# Side-chain replacements in a minibinder against a Bacillota phosphoesterase

This site on a Bacillota phosphoesterase posed a problem of mixed chemistry. A helix bearing aromatic, aliphatic and amide side chains lay beside loops in which aromatic rings were interspersed with charges of both signs. A binder had to cover the nonpolar surfaces while accommodating the polar groups among them.

The target sequence, possibly a single domain of the enzyme: MRIGITGDTHGSAQAIRRILQQTPPIELWLHTGDYAADANRLHDATGIKTVRVRGNCDLLDDGSKFDEYLEIEGYKIWLTHGHRYIERNVQADLGYWAKQLGQDIVVFGHTHVPMAEYYAETLLVNPGSPSRPRGGSEPCFAVLTLQAGQTPQVEFFKV

The starting design, a 65-residue minibinder: MFYTLDAEAETPEGPRRKRLVVEVPAGASLREDRRIVARAIMDFSEKYPRFFDALLRAYLRLFDQ

Computed backbone of the complex, before any changes:
Amino acid sequence: MRIGITGDTHGSAQAIRRILQQTPPIELWLHTGDYAADANRLHDATGIKTVRVRGNCDLLDDGSKFDEYLEIEGYKIWLTHGHRYIERNVQADLGYWAKQLGQDIVVFGHTHVPMAEYYAETLLVNPGSPSRPRGGSEPCFAVLTLQAGQTPQVEFFKV
Amino acid sequence: MFYTLDAEAETPEGPRRKRLVVEVPAGASLREDRRIVARAIMDFSEKYPRFFDALLRAYLRLFDQ
């Protein structure tokens, strides 16, 4: 299953258009928040199911949750912006709570810096930002490919 | 078995206290207890987000000594 991942889009319709120009075929979109409402542009343009969470800049209560939990191809996925959990160390703080929650994969945002790495047995995925990259990163998004019995694959796409 | 987590937070009406009580199955492992309580905190904080930080600290006091 191919899962598109973006976030920290910060109201940029141009960033969404660039994502859609660069993306391979996607079966599900995950949006990490900031702004959760940008996920509507993904859904409106593609008709593809989109799951989103609230970020630190998502001040209006539109029914979006701070955390979403999915199970895909036997992998337990925790979708979160991450801002409520990160105190001193992104990997350690998220890895701790992923372990407590029994999650295999954390899909998160907030830092605007792409990441695809393991902390212990937990895969941490940050798509970066397609509009406001930080840490010298390029504007990008991610695609997560999951198949039962196979190692998760993460690929970044420049926009 | 029950875990009780007390939390205090500032609200527009002043300081308020909440108590989260979490039932776990008899004979559950400590790992299962941790997962059930952690998930209960996350679900509770969707309704009462101001109490989230206090509940996370209470979790750490219960399980990471």
């Amino acid at each position: 299953m191919r899962i598109g991942i973006t976030g920290d889009t910060h109201g940029s319709a141009q960033a969404i258009r660039r994502i859609l120009q660069q993306t391979p075929p996607i079966e599900l979109w995950l949006h990490t928040g900031d702004y959760a409402a940008d996920a509507n542009r993904l859904h409106d343009a593609t008709g593809i199911k989109t799951v989103r969470v609230r970020g630190n800049c998502d001040l209006l209560d539109d029914g979006s949750k701070f955390d979403e939990y999915l199970e895909i191809e036997g992998y337990k996925i925790w979708l979160t912006h991450g801002h409520r959990y990160i105190e001193r160390n992104v990997q350690a703080d998220l890895g701790y709570w992923a372990k407590q929650l029994g999650q295999d994969i954390v899909v998160f945002g907030h830092t605007h810096v792409p990441m695809a790495e393991y902390y212990a047995e937990t895969l941490l995925v940050n798509p970066g930002s397609p509009s406001r990259p930080r840490g010298g990163s390029e504007p990008c998004f991610a695609v997560l490919t999951l198949q039962a019995g196979q190692t998760p694959q993460v690929e970044f796409f420049k926009v | 078995m029950f875990y009780t987590l007390d939390a205090e937070a500032e609200t527009p009406e002043g300081p308020r206290r909440k108590r989260l009580v979490v039932e776990v199955p008899a004979g559950a492992s400590l790992r299962e207890d941790r997962r059930i309580v952690a998930r209960a905190i996350m679900d509770f904080s969707e309704k009462y987000p101001r109490f989230f930080d206090a509940l996370l600290r209470a979790y750490l006091r219960l399980f990471d000594q």

All structures and binding effects described here came from computation, and none was measured. The binder faced the target with two helices and a loop. Each variant was made from and compared with the working design, the best at that point, which was initially the starting sequence.

## 1. A38F

The A38F variant's predicted binding fell far short of the working design's. Ala38, in the binder's first helix, had rested against target Gln100, whereas the variant could not be placed reliably on the target. A benzyl group was probably too large for a space occupied by a methyl, and alanine was retained.

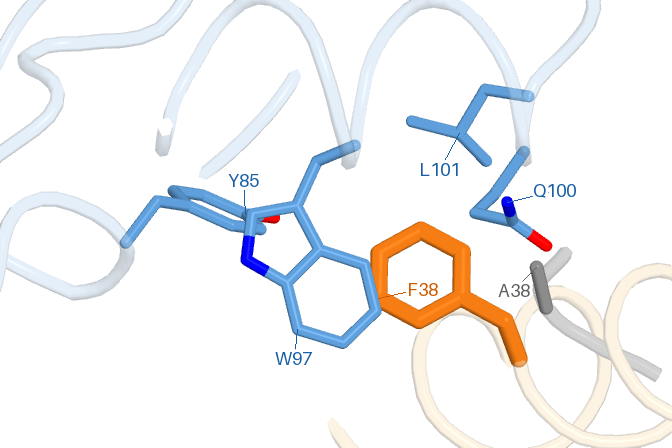
The A38F site, with the old side chain in gray, the new one in orange, and target Tyr85, Trp97, Gln100 and Leu101 in blue. Here and below, any dashes link polar atoms that lie close in one sampled model; the description keeps to bonds found in a majority of the models.

## 2. Y59I

Y59I, in the binder's second helix, strongly disfavored modelled binding. Tyr59 had lain against target Trp97 and Gln100 and formed a hydrogen bond to the latter. Isoleucine offered neither a ring nor a hydroxyl and yielded no dependable complex, so the two losses could not be separated. Tyrosine stayed.

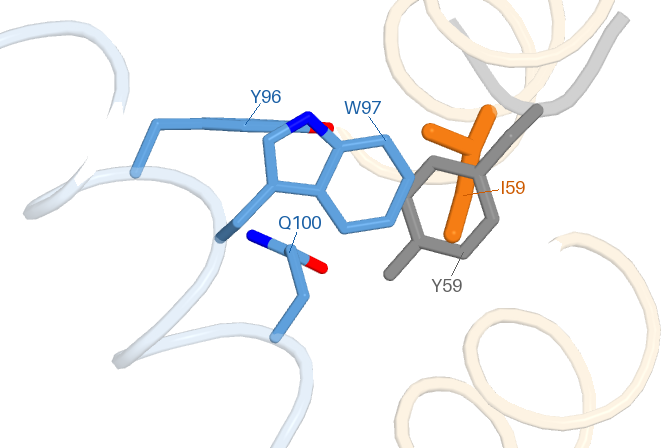
Y59I beside target Tyr96, Trp97 and Gln100.

## 3. R39A

According to the model, R39A probably lowered affinity by a wide margin. Arg39, in the binder's first helix, had contacted Tyr69 on a target strand. No credible bound structure emerged with alanine, which was presumably too short to reach that ring, and the replacement was dropped.

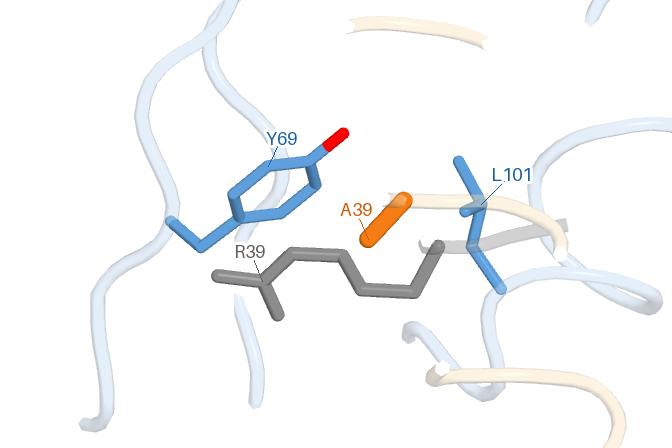
R39A with target Tyr69 and Leu101.

## 4. R39I

A larger nonpolar replacement at the same position, R39I, also greatly weakened predicted binding and was set aside. Its binding geometry was uncertain. Taken with the alanine result, this suggested that the surface around target Tyr69 called for arginine's reach or its flat, charged end, both of which isoleucine lacked.

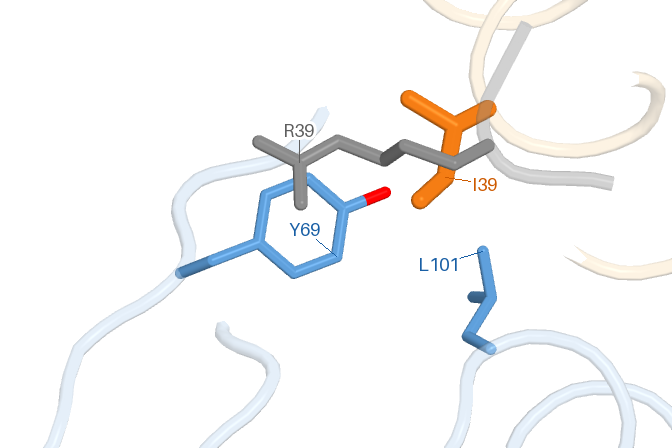
R39I with target Tyr69 and Leu101.

## 5. Y59F

Computed against the working design, Y59F was strongly negative for binding and was not kept. Phenylalanine preserved the ring but removed the hydroxyl, the likely hydrogen-bonding partner of target Gln100. The hydroxyl thus appeared important in this sequence background, although no trustworthy structure showed how the interface responded.

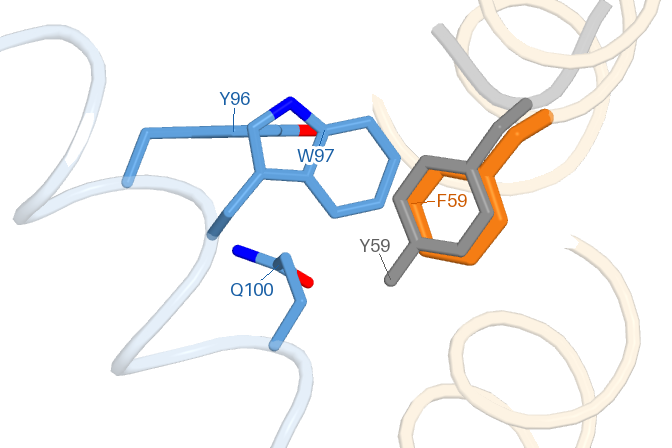
Y59F near target Tyr96, Trp97 and Gln100.

## 6. Y59L

The Y59L variant greatly underperformed the working design in predicted binding and was discarded. Its position on the target was unresolved. Leucine generally suits helices better than isoleucine, so the poor showing of both pointed to the loss of tyrosine's contacts with target Trp97 and Gln100 more than to helix strain.

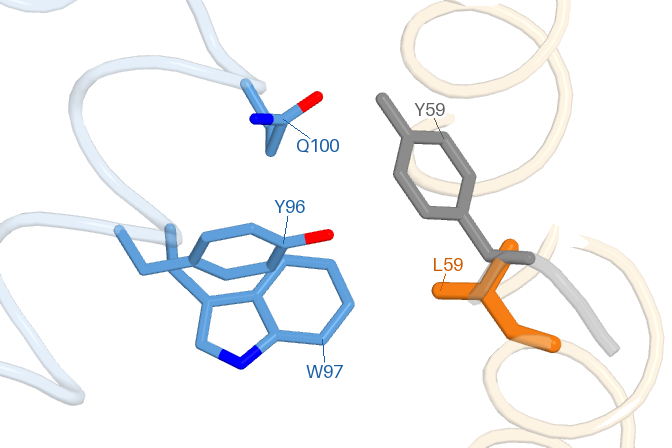
Y59L near target Tyr96, Trp97 and Gln100.

## 7. D64N

D64N, in the binder's terminal loop, disfavored predicted binding. Asp64 had touched target Tyr96 and shared a hydrogen bond with it, but the variant's contacts could not be established. Because asparagine is nearly the same size, the carboxylate's greater strength as a hydrogen-bond acceptor was a plausible explanation. Aspartate remained.

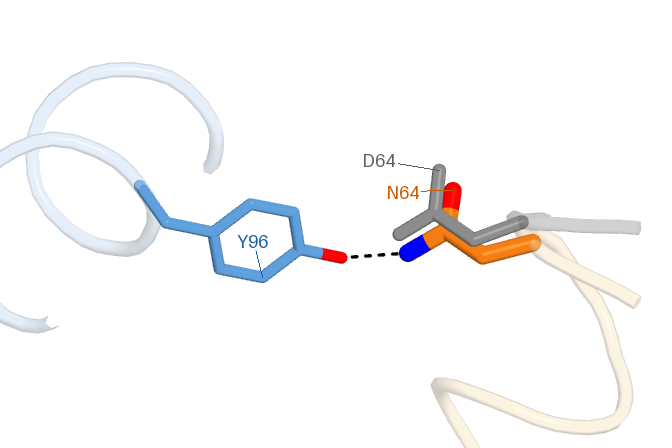
D64N next to target Tyr96.

## 8. R34L

The model indicated that R34L probably lowered affinity. Arg34, in the binder's first helix, had formed a hydrogen bond with target Gln100, which a leucine side chain cannot do. That loss may have accounted for the decline, though the variant had no well-defined bound arrangement. The starting sequence was still the working design.

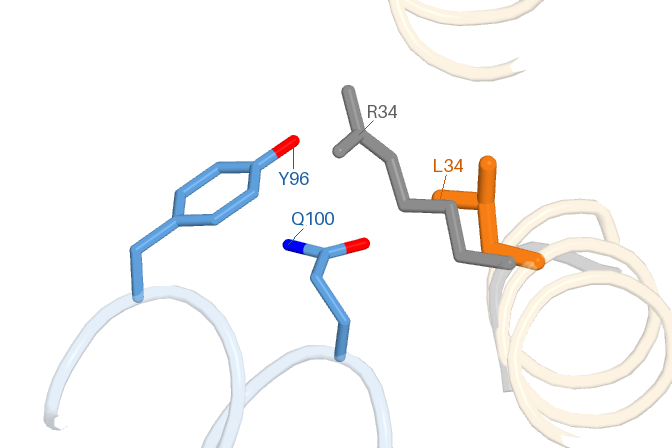
R34L with target Tyr96 and Gln100.

## 9. S45T

A conservative replacement in the first helix, S45T, strengthened predicted binding and was carried forward. Binder Ser45 had hydrogen-bonded to target Arg84, whereas Thr45 only grazed that residue and target Phe66. Elsewhere, binder Arg39 gained contact with target Leu101, and binder Pro49 with target Phe66. The added methyl may have settled the helices into a closer overall fit that outweighed the missing bond.

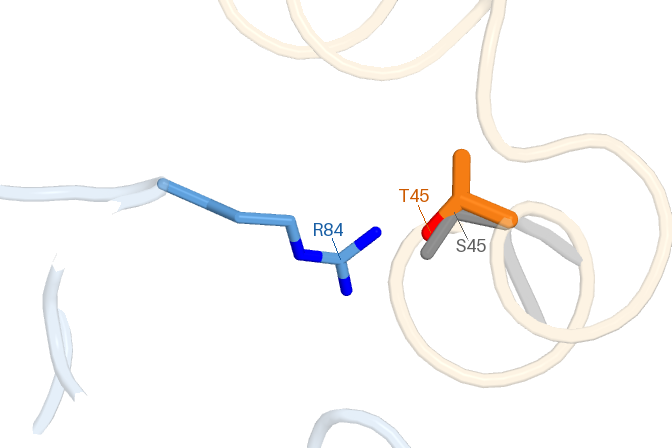
S45T next to target Arg84.

## 10. E46G

For E46G, the computed outcome was sharply negative relative to the working design. Glu46, in the binder's first helix, had nestled against target Lys65 and Phe66 and hydrogen-bonded to the backbone of Phe66 and Asp67, despite Asp67's like charge. Glycine gave no reliable complex. Losing those bonds, and perhaps loosening the helix, apparently cost more than relief of the repulsion could return, so glutamate was kept.

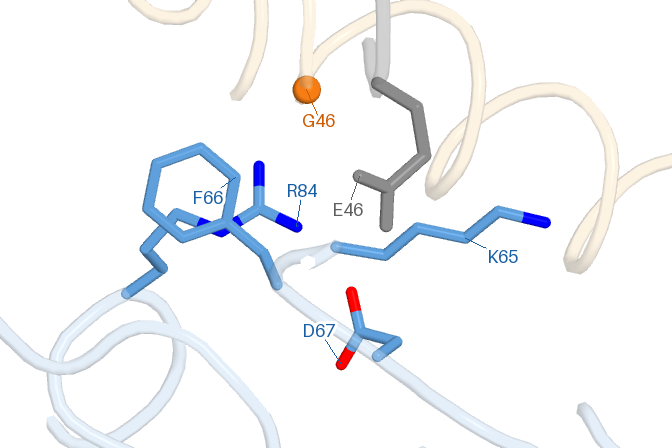
E46G among target Lys65, Phe66, Asp67 and Arg84.

## 11. L60R

The L60R variant far outperformed the working design in predicted binding and replaced it. At this position in the binder's second helix, both leucine and arginine lay against target Tyr96, so the contacts did not explain the large gain. An attraction between the cation and the aromatic ring was one possibility, and better hydration at the edge of the interface was another.

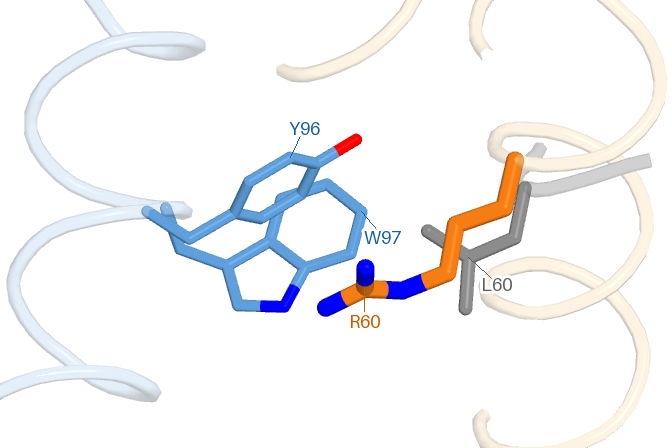
L60R beside target Tyr96 and Trp97.

## 12. L56K

L56K, in the binder's second helix, favored modelled binding and joined S45T and L60R in the working design. Leu56 had contacted only target Trp97. Lys56 kept that contact while adding a salt bridge to target Glu87 and a hydrogen bond to the backbone of target Arg84.

Lysine seemed to suit this boundary between surfaces, with methylene groups to cover the indole and an amino group to reach the polar loop. Binder Thr45 also gained a hydrogen bond to target Arg84, and binder Tyr59 a contact with target Tyr96.

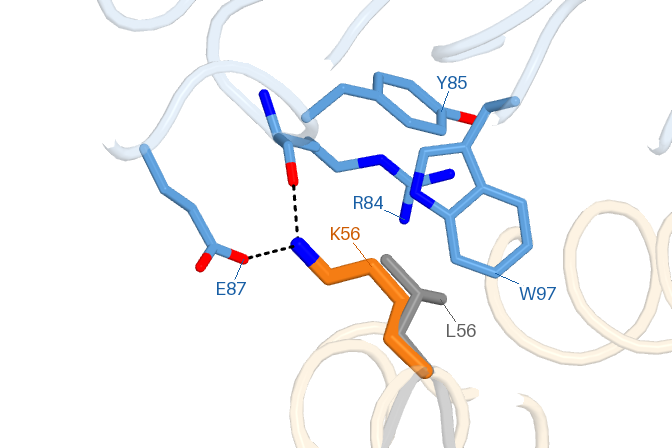
L56K among target Arg84, Tyr85, Glu87 and Trp97.

## 13. Y59L

In the updated background, the model indicated that Y59L probably lowered affinity severely, and it was not adopted. Binder Leu59 still touched target Trp97 and Gln100, but lacked tyrosine's contact with target Tyr96 and its hydrogen bond to Gln100.

Binder Arg34 and Phe52 gained contacts with target Gln100 and Trp97, respectively. However, binder Glu46 lost its backbone bonds to target Phe66 and Asp67 and no longer lay near Asp67's charge. Removing the ring may therefore have shifted the binder enough to disturb a distant part of the interface.

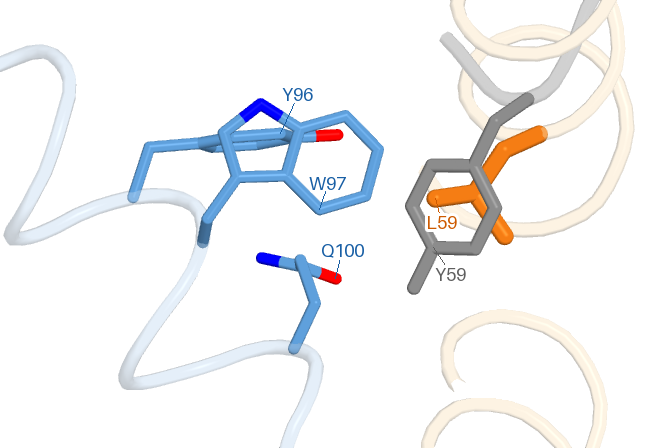
Y59L with target Tyr96, Trp97 and Gln100.

## 14. Y59F

The ring-preserving replacement Y59F left predicted binding about as it was, and the working design kept tyrosine. Binder Phe59 lost the hydrogen bond but maintained contact with target Tyr96, Trp97 and Gln100, while binder Ala38 newly touched Trp97. The same replacement had been very costly in the starting design. The intervening replacements may together have secured the interface enough to make the hydroxyl dispensable, although the ring still appeared necessary.

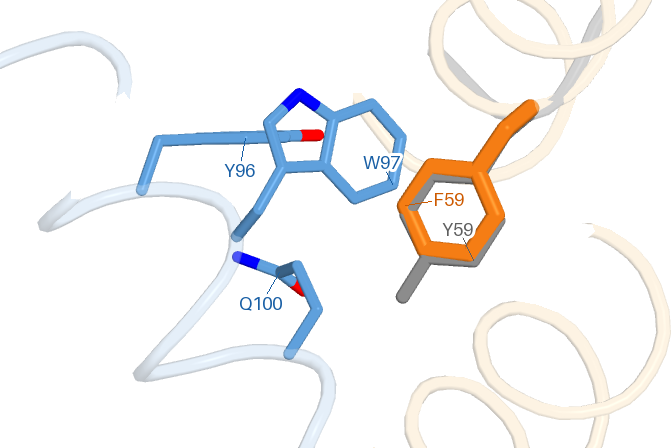
Y59F with target Tyr96, Trp97 and Gln100.

## 15. E46R

Computed against the working design, E46R was heavily negative for binding and was rejected. Binder Arg46 traded glutamate's backbone bonds with target Phe66 and Asp67 for one with the backbone of target Gly63. It still touched target Lys65, now a like charge, and binder Pro49 lost contact with target Phe66. Together with the glycine result, this suggested that the loop preferred a hydrogen-bond acceptor, even with an acidic residue nearby.

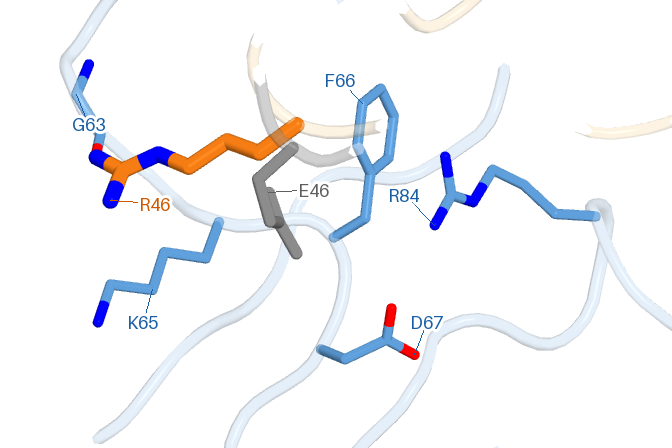
E46R among target Gly63, Lys65, Phe66, Asp67 and Arg84.

## 16. M42F

The M42F variant underperformed the working design in predicted binding and was not carried forward. Met42, in the binder's first helix, had fitted among target Tyr85, Trp97 and Leu101. Phe42 kept those neighbors and also reached target Trp78, but binder Ala38 lost contact with Leu101 and binder Lys56 lost its bond to the target Arg84 backbone. The rigid ring probably displaced nearby groups that flexible methionine had accommodated.

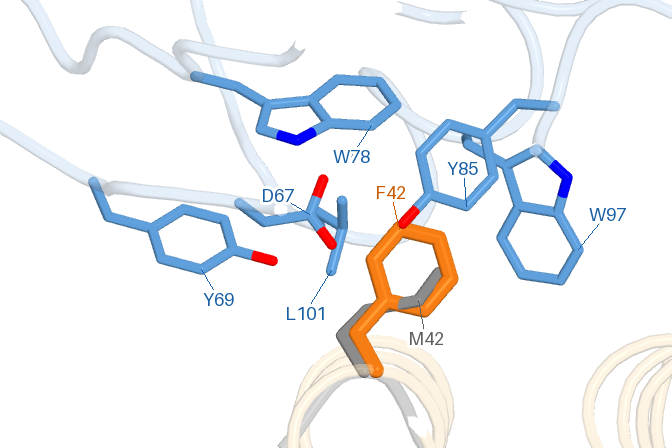
M42F among target Asp67, Tyr69, Trp78, Tyr85, Trp97 and Leu101.

## The resulting design

The best design overall combined S45T, L56K and L60R. It ranked far above the start in predicted binding, and its interface was modelled with confidence.

Its sequence: MFYTLDAEAETPEGPRRKRLVVEVPAGASLREDRRIVARAIMDFTEKYPRFFDALKRAYRRLFDQ

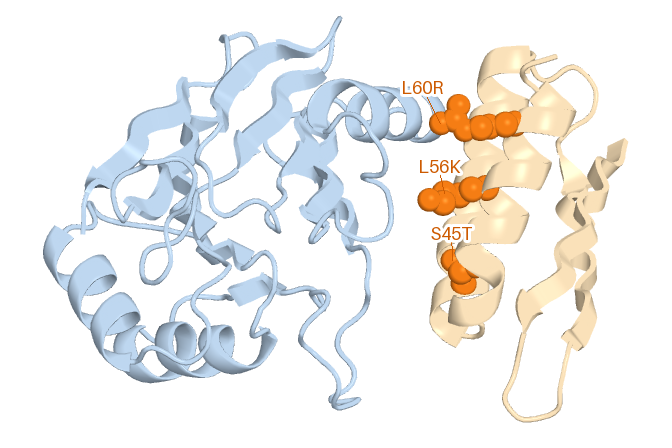
The whole final complex, with the target in pale blue, the binder in pale orange, and the side chains introduced by S45T, L56K and L60R as orange spheres.

## What the predictions favored at this site

The predictions favored a closely fitted nonpolar center surrounded by polar side chains. At the center, a small Ala38 and a flexible Met42 on the binder covered the patch formed by target Tyr85, Trp97, Gln100 and Leu101. Binder position 59 needed an aromatic ring against the target helix, and tyrosine was the safer choice across backgrounds. Binder Arg35, Pro49 and Phe52 also made contacts but were not varied.

Around that center, the preferred binder residues were Arg34 for bonding to target Gln100, Arg39 against target Tyr69, and Arg60 and Asp64 at target Tyr96. Toward the target loops, they were Thr45 beside target Arg84, Lys56 spanning target Trp97 and Glu87, and Glu46 accepting backbone hydrogen bonds from target Phe66 and Asp67.

The predictions argued against bulky rings at binder positions 38 and 42, aliphatic side chains at 34, 39 and 59, and removal of the carboxylates at 46 and 64. Leucine at 56 or 60 was also less favorable, even beside the target's aromatic rings, where long, positively charged side chains gave better predicted binding.